User: A lysine on one strand of ribosomal protein eL38 meets an aspartate, a serine, a tyrosine and the backbone of a designed minibinder. I want to understand the site around it.

The eL38 target is: MPKQIHEIKDFLLTARRKDARTVKIKKNKDMVKFKVRCSKYLYTLCVSDFEKADKLKQSLPPGLSVQDL

The starting binder is: QSARERLSRGFLRILERLLSRGRFDEGYAYLDYASYYLKDEEFERVAERVIIAAYRARGSRRAFLRAVREVKFSAGPSTAARAAEDALRALQ

Folding the sequences together gives this model.
């Protein structure tokens, strides 16, 4: 089960962890989901504001493998 | 039958099998996984069938409502509302 993160800042902290490997991004009609894979867990953030989601996507650490699905 | 249809059907077959066996937690985790690979309309149709399957596995309002909440987690309120409406119509 993916663990839910509720704030953008907490997601960015998680994405900056040394064990963060990939981020999957999915936009649908209601929201954009960001899921980061770390060693033990998957962490999911749902962003309903598409402008904030675009900003978050631009703020992801450069070392991550990003899949925009 | 197109590749998109094969993908959707493949997800649905596994989801229905998990739910029919009472493996609800695994089923809903797999539904969330599927939400990353399906288009909105494809996911909505899968979600409708998942709600129906969950209801039929237990025959309870609680199972129906949990399925709707899980769809809302995976795809948001618009998809959940439409899938639930369609599932109710199909169950009548």
């Amino acid at each position: 089960m993916p663990k839910q993160i509720h704030e953008i800042k907490d997601f960015l902290l998680t994405a900056r962890r040394k064990d963060a490997r990939t981020v999957k991004i999915k936009k649908n009609k209601d929201m954009v989901k960001f899921k980061v894979r770390c060693s033990k867990y998957l962490y999911t953030l749902c962003v309903s504001d598409f402008e904030k989601a675009d900003k978050l996507k631009q703020s992801l650490p450069p070392g991550l493998s990003v899949q925009d699905l | 039958q197109s590749a998109r249809e094969r993908l959707s059907r493949g997800f649905l077959r596994i989801l229905e099998r998990l739910l029919s066996r009472g493996r609800f937690d695994e089923g809903y985790a797999y539904l969330d996984y599927a939400s990353y690979y399906l288009k909105d309309e494809e996911f909505e149709r899968v979600a409708e069938r998942v709600i129906i399957a969950a209801y039929r596995a237990r025959g309870s309002r609680r199972a129906f409502l949990r399925a709707v909440r899980e769809v809302k987690f995976s795809a948001g309120p618009s998809t959940a509302a439409r899938a639930a409406e369609d599932a109710l119509r199909a169950l009548q």

Advisor: That lysine is the target's K33, on a lysine-rich stretch of strands beside the loop holding K29 and D30. All structures and binding changes here are computed, not measured. Each trial mutates the binder and is compared with the parent sequence, the best design so far.

User: Binder D32 forms a salt bridge with target K33, and G76 grazes target D30 and M31. Would D32T+G76M count as affinity-maturing?

Advisor: No, predicted affinity erodes sharply, and no reliable pose emerges. Lost charge or added bulk could be responsible, but the pair cannot separate them.

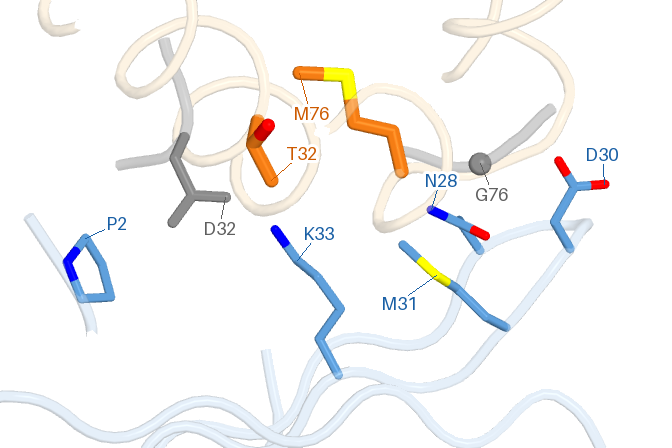
D32T+G76M laid onto the parent pose near target D30, M31 and K33, with old side chains gray, new ones orange and target residues blue. The close-ups each come from a single predicted structure, whose polar contacts are dashed; the text counts only contacts that most of the models share.

User: Tell me plainly whether G76L alone, at that same loop glycine, helps or harms.

Advisor: It harms predicted binding greatly, again leaving no dependable pose. The binder's loop probably needs glycine's small size or backbone freedom.

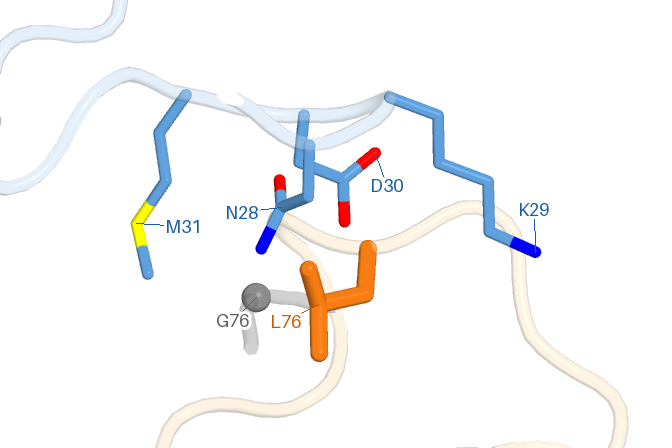
G76L laid onto the parent pose beside target K29, D30 and M31.

User: The backbone of A75 hydrogen-bonds to target N28. Is A75R going to bind worse?

Advisor: Yes, far worse in the prediction, with no credible placement. A long side chain may not fit where the backbone comes so close.

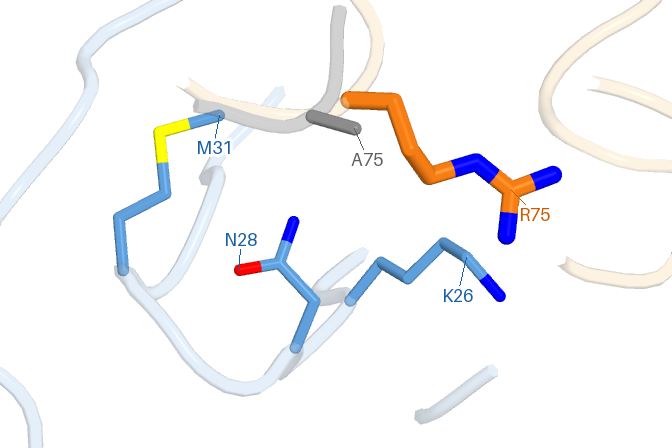
A75R with target K26, N28 and M31.

User: Can I order D32Y, at the salt bridge to target K33, without worrying about losing binding?

Advisor: No, predicted binding drops. Tyrosine rests against target P2 and T44, which apparently does not repay the lost charge pairing.

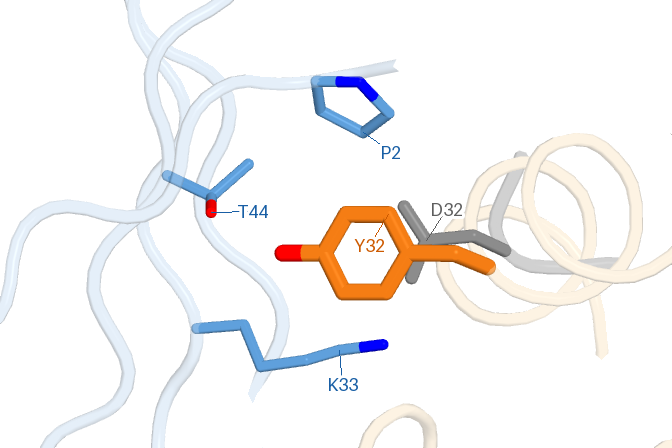
D32Y with target P2, K33 and T44.

User: The binder's Y33 only brushes target K24. Does Y33Q bind less or more avidly than the parent sequence?

Advisor: Less avidly, by prediction. Glutamine makes no lasting target contact. So little is lost directly that the ring may matter more for supporting the binder's own structure.

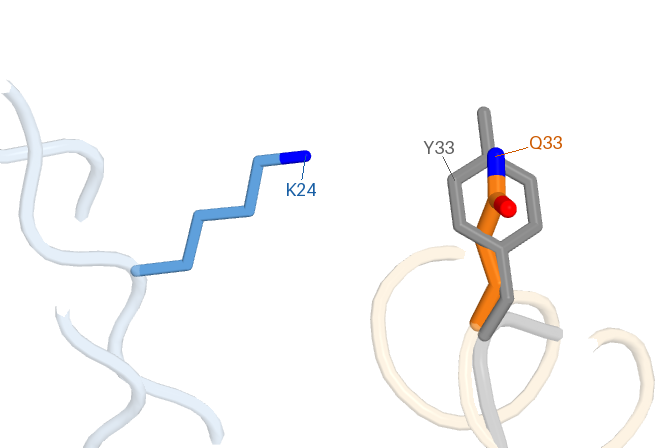
Y33Q with target K24.

User: Y37 hydrogen-bonds to target K24 and leans on L69, while F73 lies against target Q4. Would Y37H+F73E mature affinity?

Advisor: No, computed affinity erodes. H37 has no steady partner, E73 merely skims target Q4, M31 and C46, and binder Y36 leaves target K24. Losing either large ring could explain it.

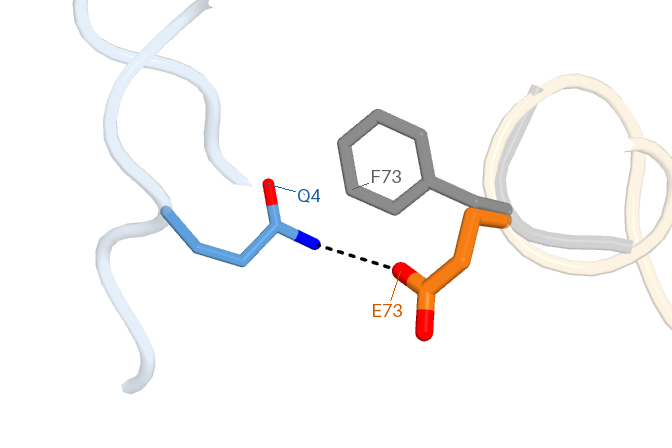
F73E, part of Y37H+F73E, with target Q4.

User: Y36 nestles among target K24, K26, K33, K35 and L69. Does Y36W help or harm?

Advisor: It helps predicted binding and becomes the parent sequence. Tryptophan gives up target K24 but adds I25 and F34, while binder Y37 loses its hydrogen bond to K24. The broader ring probably covers the strands and the hydrocarbon stems of their lysines better.

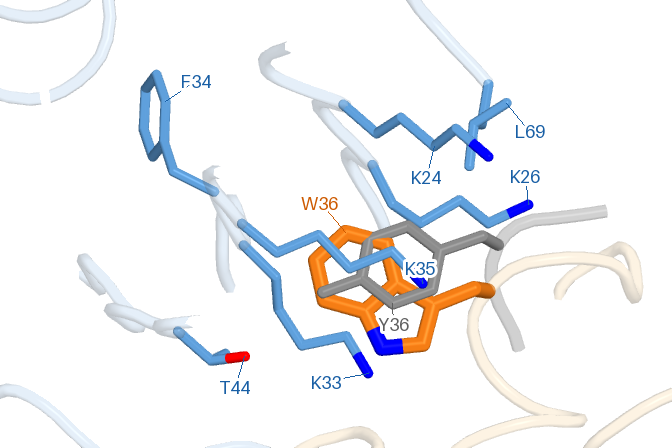
Y36W with target K24, K26, K33, F34, K35 and L69.

User: W36 now spans those strands, and D86 has no steady target contact. Will W36Y+D86R bind worse?

Advisor: Yes, it is predicted to. Tyrosine resumes its earlier contacts, Y37 regains target K24, and F73 reaches target T44. R86 finds no partner. Undoing the tryptophan gain plausibly explains this, though the added positive charge may contribute.

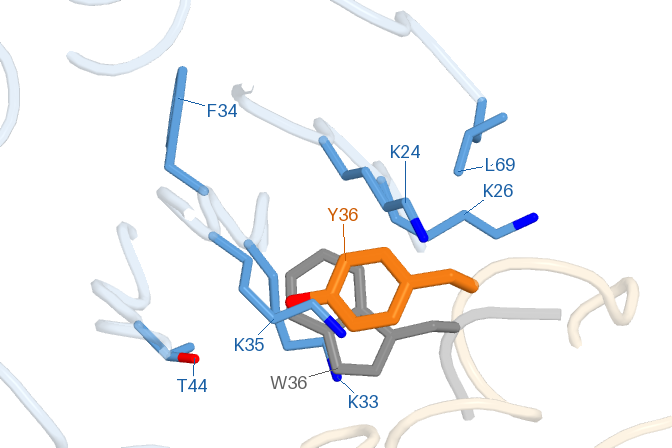
W36Y, part of W36Y+D86R, with target K24, K26, K33, F34, K35 and L69.

User: S78 hydrogen-bonds to target D30 through both backbone and side chain. Can I order S78G without losing binding?

Advisor: No, expect a steep drop. The backbone bond survives, but the hydroxyl bond goes, as does the salt bridge from D32 to target K33. W36 picks up target K24. Serine likely anchors the target loop, and glycine may also loosen the binder's helix.

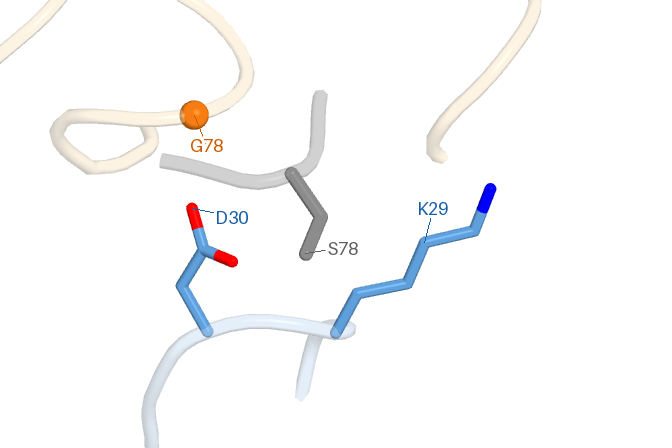
S78G with target K29 and D30.

User: A75 bonds to target N28 through its backbone, and G76 skims target D30 and M31. Is A75L+G76Q less or more avid?

Advisor: Much less avid in the model, with no trustworthy pose. Enlarging either position alone is already costly, so crowding seems likely.

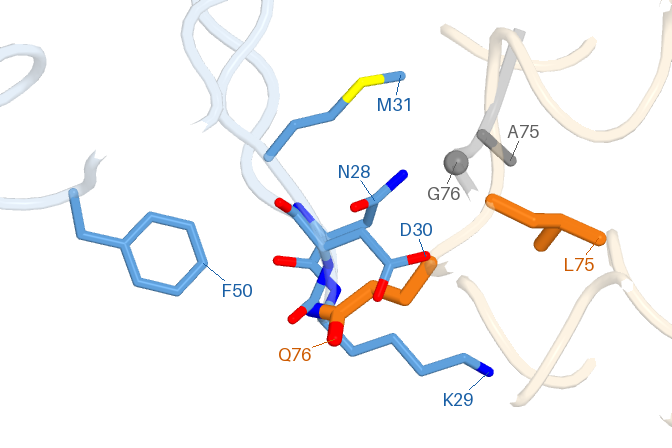
A75L+G76Q laid onto the parent pose near target N28, K29, D30 and M31.

User: Y37 still leans on target L69. Would Y37R be affinity-maturing?

Advisor: No, predicted affinity erodes badly. Arginine holds no target contact, D32 loses target K33, and D40 loses target N28 and K29. Giving up the ring and placing positive charge near lysines may shift the whole binder.

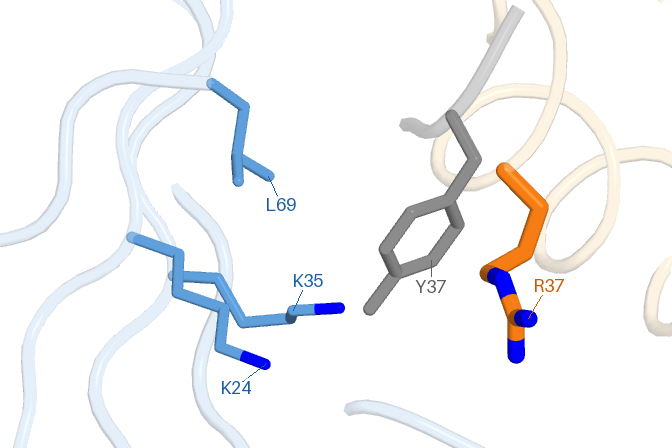
Y37R with target K24, K35 and L69.

User: Tell me plainly whether A75M, at the backbone bond to target N28, helps or harms.

Advisor: It harms predicted binding severely. Methionine keeps the bond and presses against N28, and W36 gains target K24, but D32 loses target K33. The extra bulk probably nudges the binder out of position.

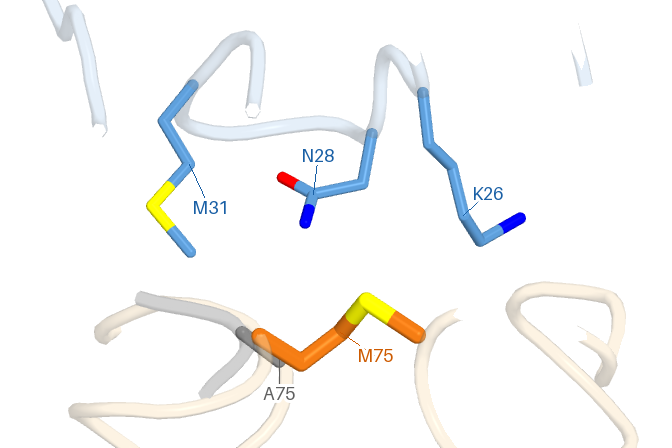
A75M with target K26, N28 and M31.

User: W36 covers target I25, K26, K33, F34, K35 and L69, and the S74 backbone bonds to K33. Is W36D+S74V going to bind worse?

Advisor: Yes, the prediction is worse. D36 touches only target K35 and L69, although both it and D32 form salt bridges with K35. V74 keeps the backbone bond. Charge pairing seemingly cannot replace the ring, but valine's share is unresolved.

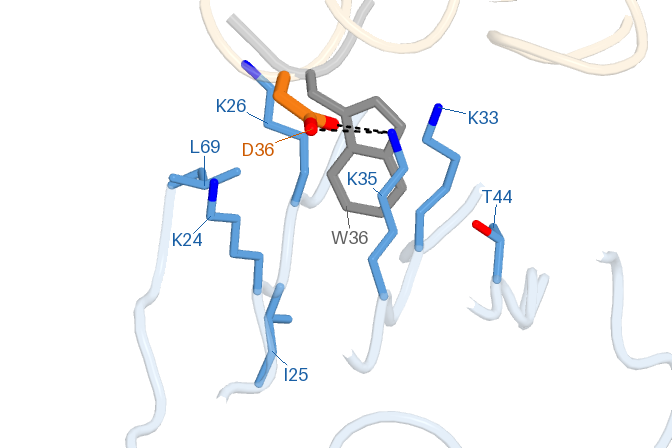
W36D, part of W36D+S74V, with target K26, K33, K35 and L69.

User: Can I safely order W36L, putting leucine on that same patch?

Advisor: No, binding is expected to drop. Leucine keeps target K26, K35 and L69 but misses I25, K33 and F34. New contacts from D32, Y37 and F73 to target K35, K24 and T44, respectively, do not compensate. Breadth appears to matter beyond hydrophobicity.

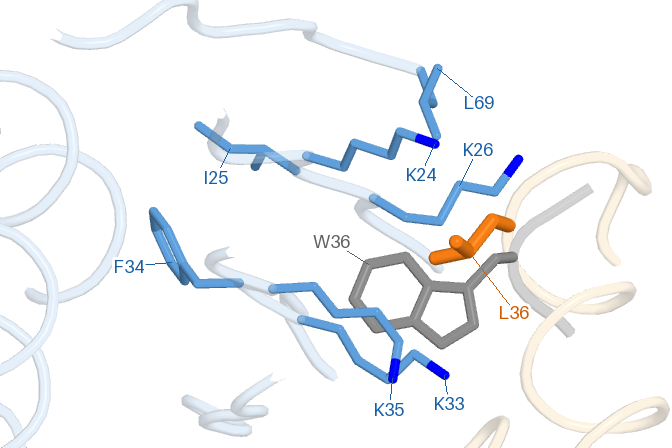
W36L with target I25, K26, K33, F34, K35 and L69.

User: Neither R9 nor V71 steadily touches the target. Does R9E+V71I bind less or more avidly?

Advisor: More avidly, by prediction, so both mutations enter the parent sequence. Neither new residue contacts the target, leaving the gain unexplained. A less positive binder might suit this basic target, or isoleucine might firm up the fold, but neither mutation is tested alone.

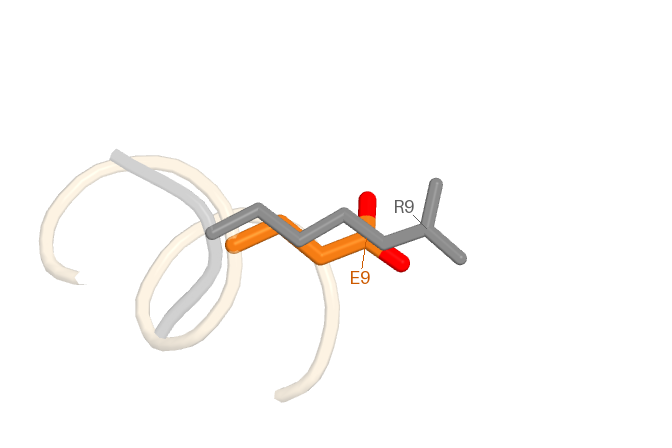
R9E, part of R9E+V71I, with no target residue close enough to draw.

User: Y37 rests on target L69, and T79 lightly touches target K29 and D30. Would Y37H+T79L mature affinity?

Advisor: No, computed affinity falls steeply. H37 loses its hold, and L79 only grazes target D30. W36 gains target K24, but D32 and D40 lose the same contacts as with Y37R. That resemblance points toward position 37 without clearing the leucine.

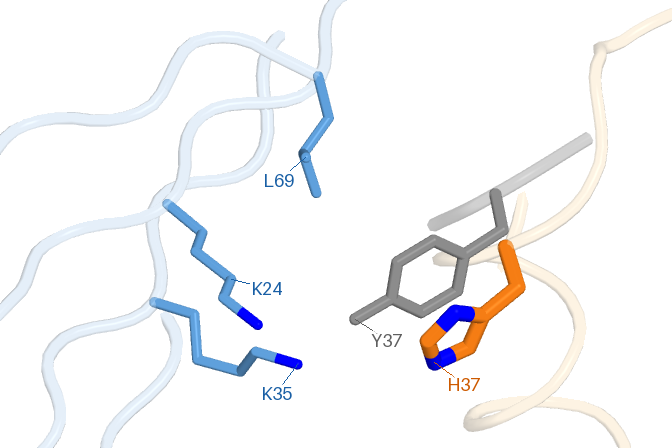
Y37H, part of Y37H+T79L, with target K24, K35 and L69.

User: Does T79P, beside target K29 and D30, help or harm?

Advisor: It harms predicted binding heavily, and no convincing pose remains. Proline lacks a backbone NH and may distort the helical turn that presents S78 to target D30.

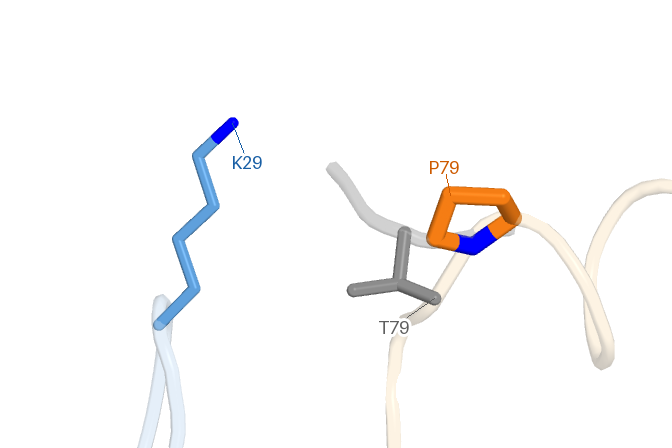
T79P with target K29.

User: K72 has no lasting target contact. Will K72M bind worse?

Advisor: No, about equally in the prediction, and the parent sequence stays. Methionine makes no steady contact either. Removing a positive charge evidently does not suffice everywhere.

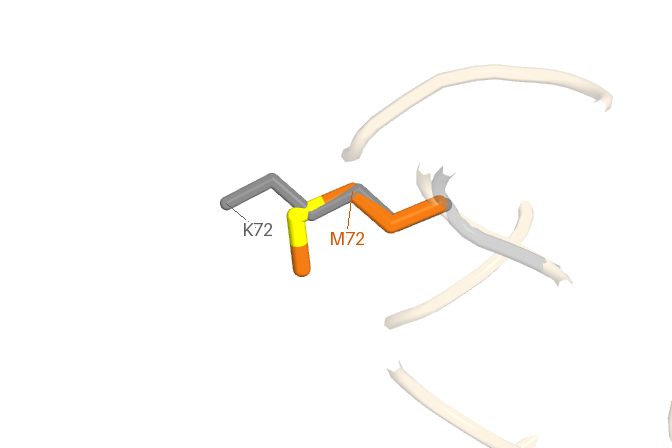
K72M, with no target residue close enough to draw.

User: Can I order T79S, at that light contact with target K29 and D30, without worrying?

Advisor: Yes, as far as predictions go: binding should improve, and T79S is carried forward. Serine still only brushes both residues, but binder R82 no longer sits close to target K29. The smaller side chain may let the helix settle in a way that eases this repulsion.

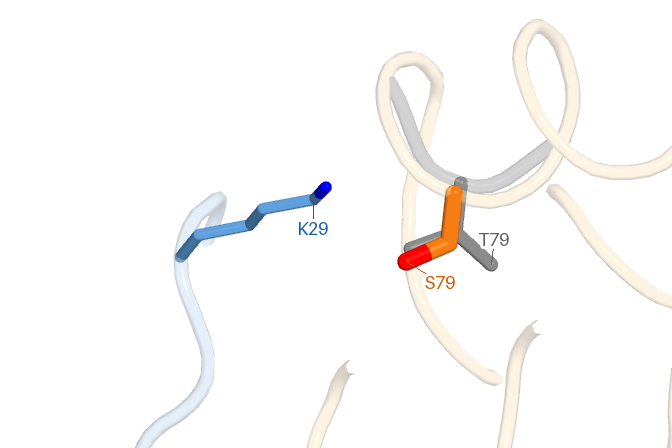
T79S with target K29.

User: Which design comes out best overall?

Advisor: R9E+Y36W+V71I+T79S, which has a confidently modelled interface and is predicted to bind far better than the start.

Its sequence is: QSARERLSEGFLRILERLLSRGRFDEGYAYLDYASWYLKDEEFERVAERVIIAAYRARGSRRAFLRAVREIKFSAGPSSAARAAEDALRALQ

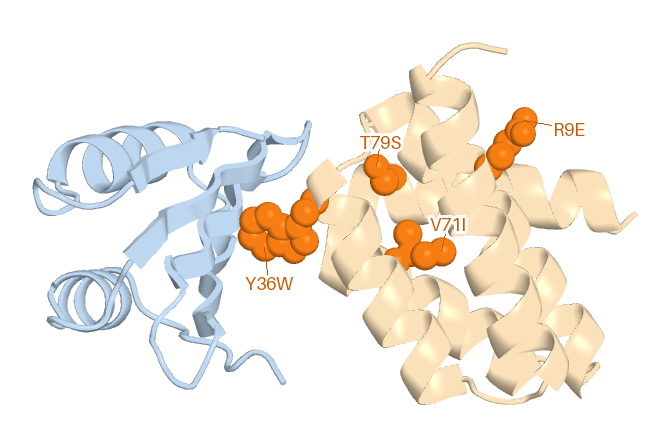
The final complex, with the target pale blue, the binder pale orange and side chains that differ from the start as orange spheres.

User: What does this target want from a binder?

Advisor: The predictions favor a broad aromatic ring at binder position 36, with tryptophan covering target K26, K33, F34, K35 and L69, and a neighboring tyrosine at 37 against L69. They also favor keeping Y33. Aspartate beats tyrosine at 32, although its salt bridge is not among the final design's contacts.

Backbone hydrogen bonds run from binder L38, S74 and A75 to target K26, K33 and N28, respectively. Binder S35 also bonds to target K33, and F73 rests on target Q4. At the target's loop, the acidic binder residues D40 and E44 engage K29, while P77 and S78 hold D30.

Near that loop, the predictions favor small residues: alanine at 75, glycine at 76, and serine at 78 and 79. They disfavor bulk at 75 or 76, losing the hydroxyl at 78, proline at 79, a smaller side chain at 36, and positive charge close to the target's lysines.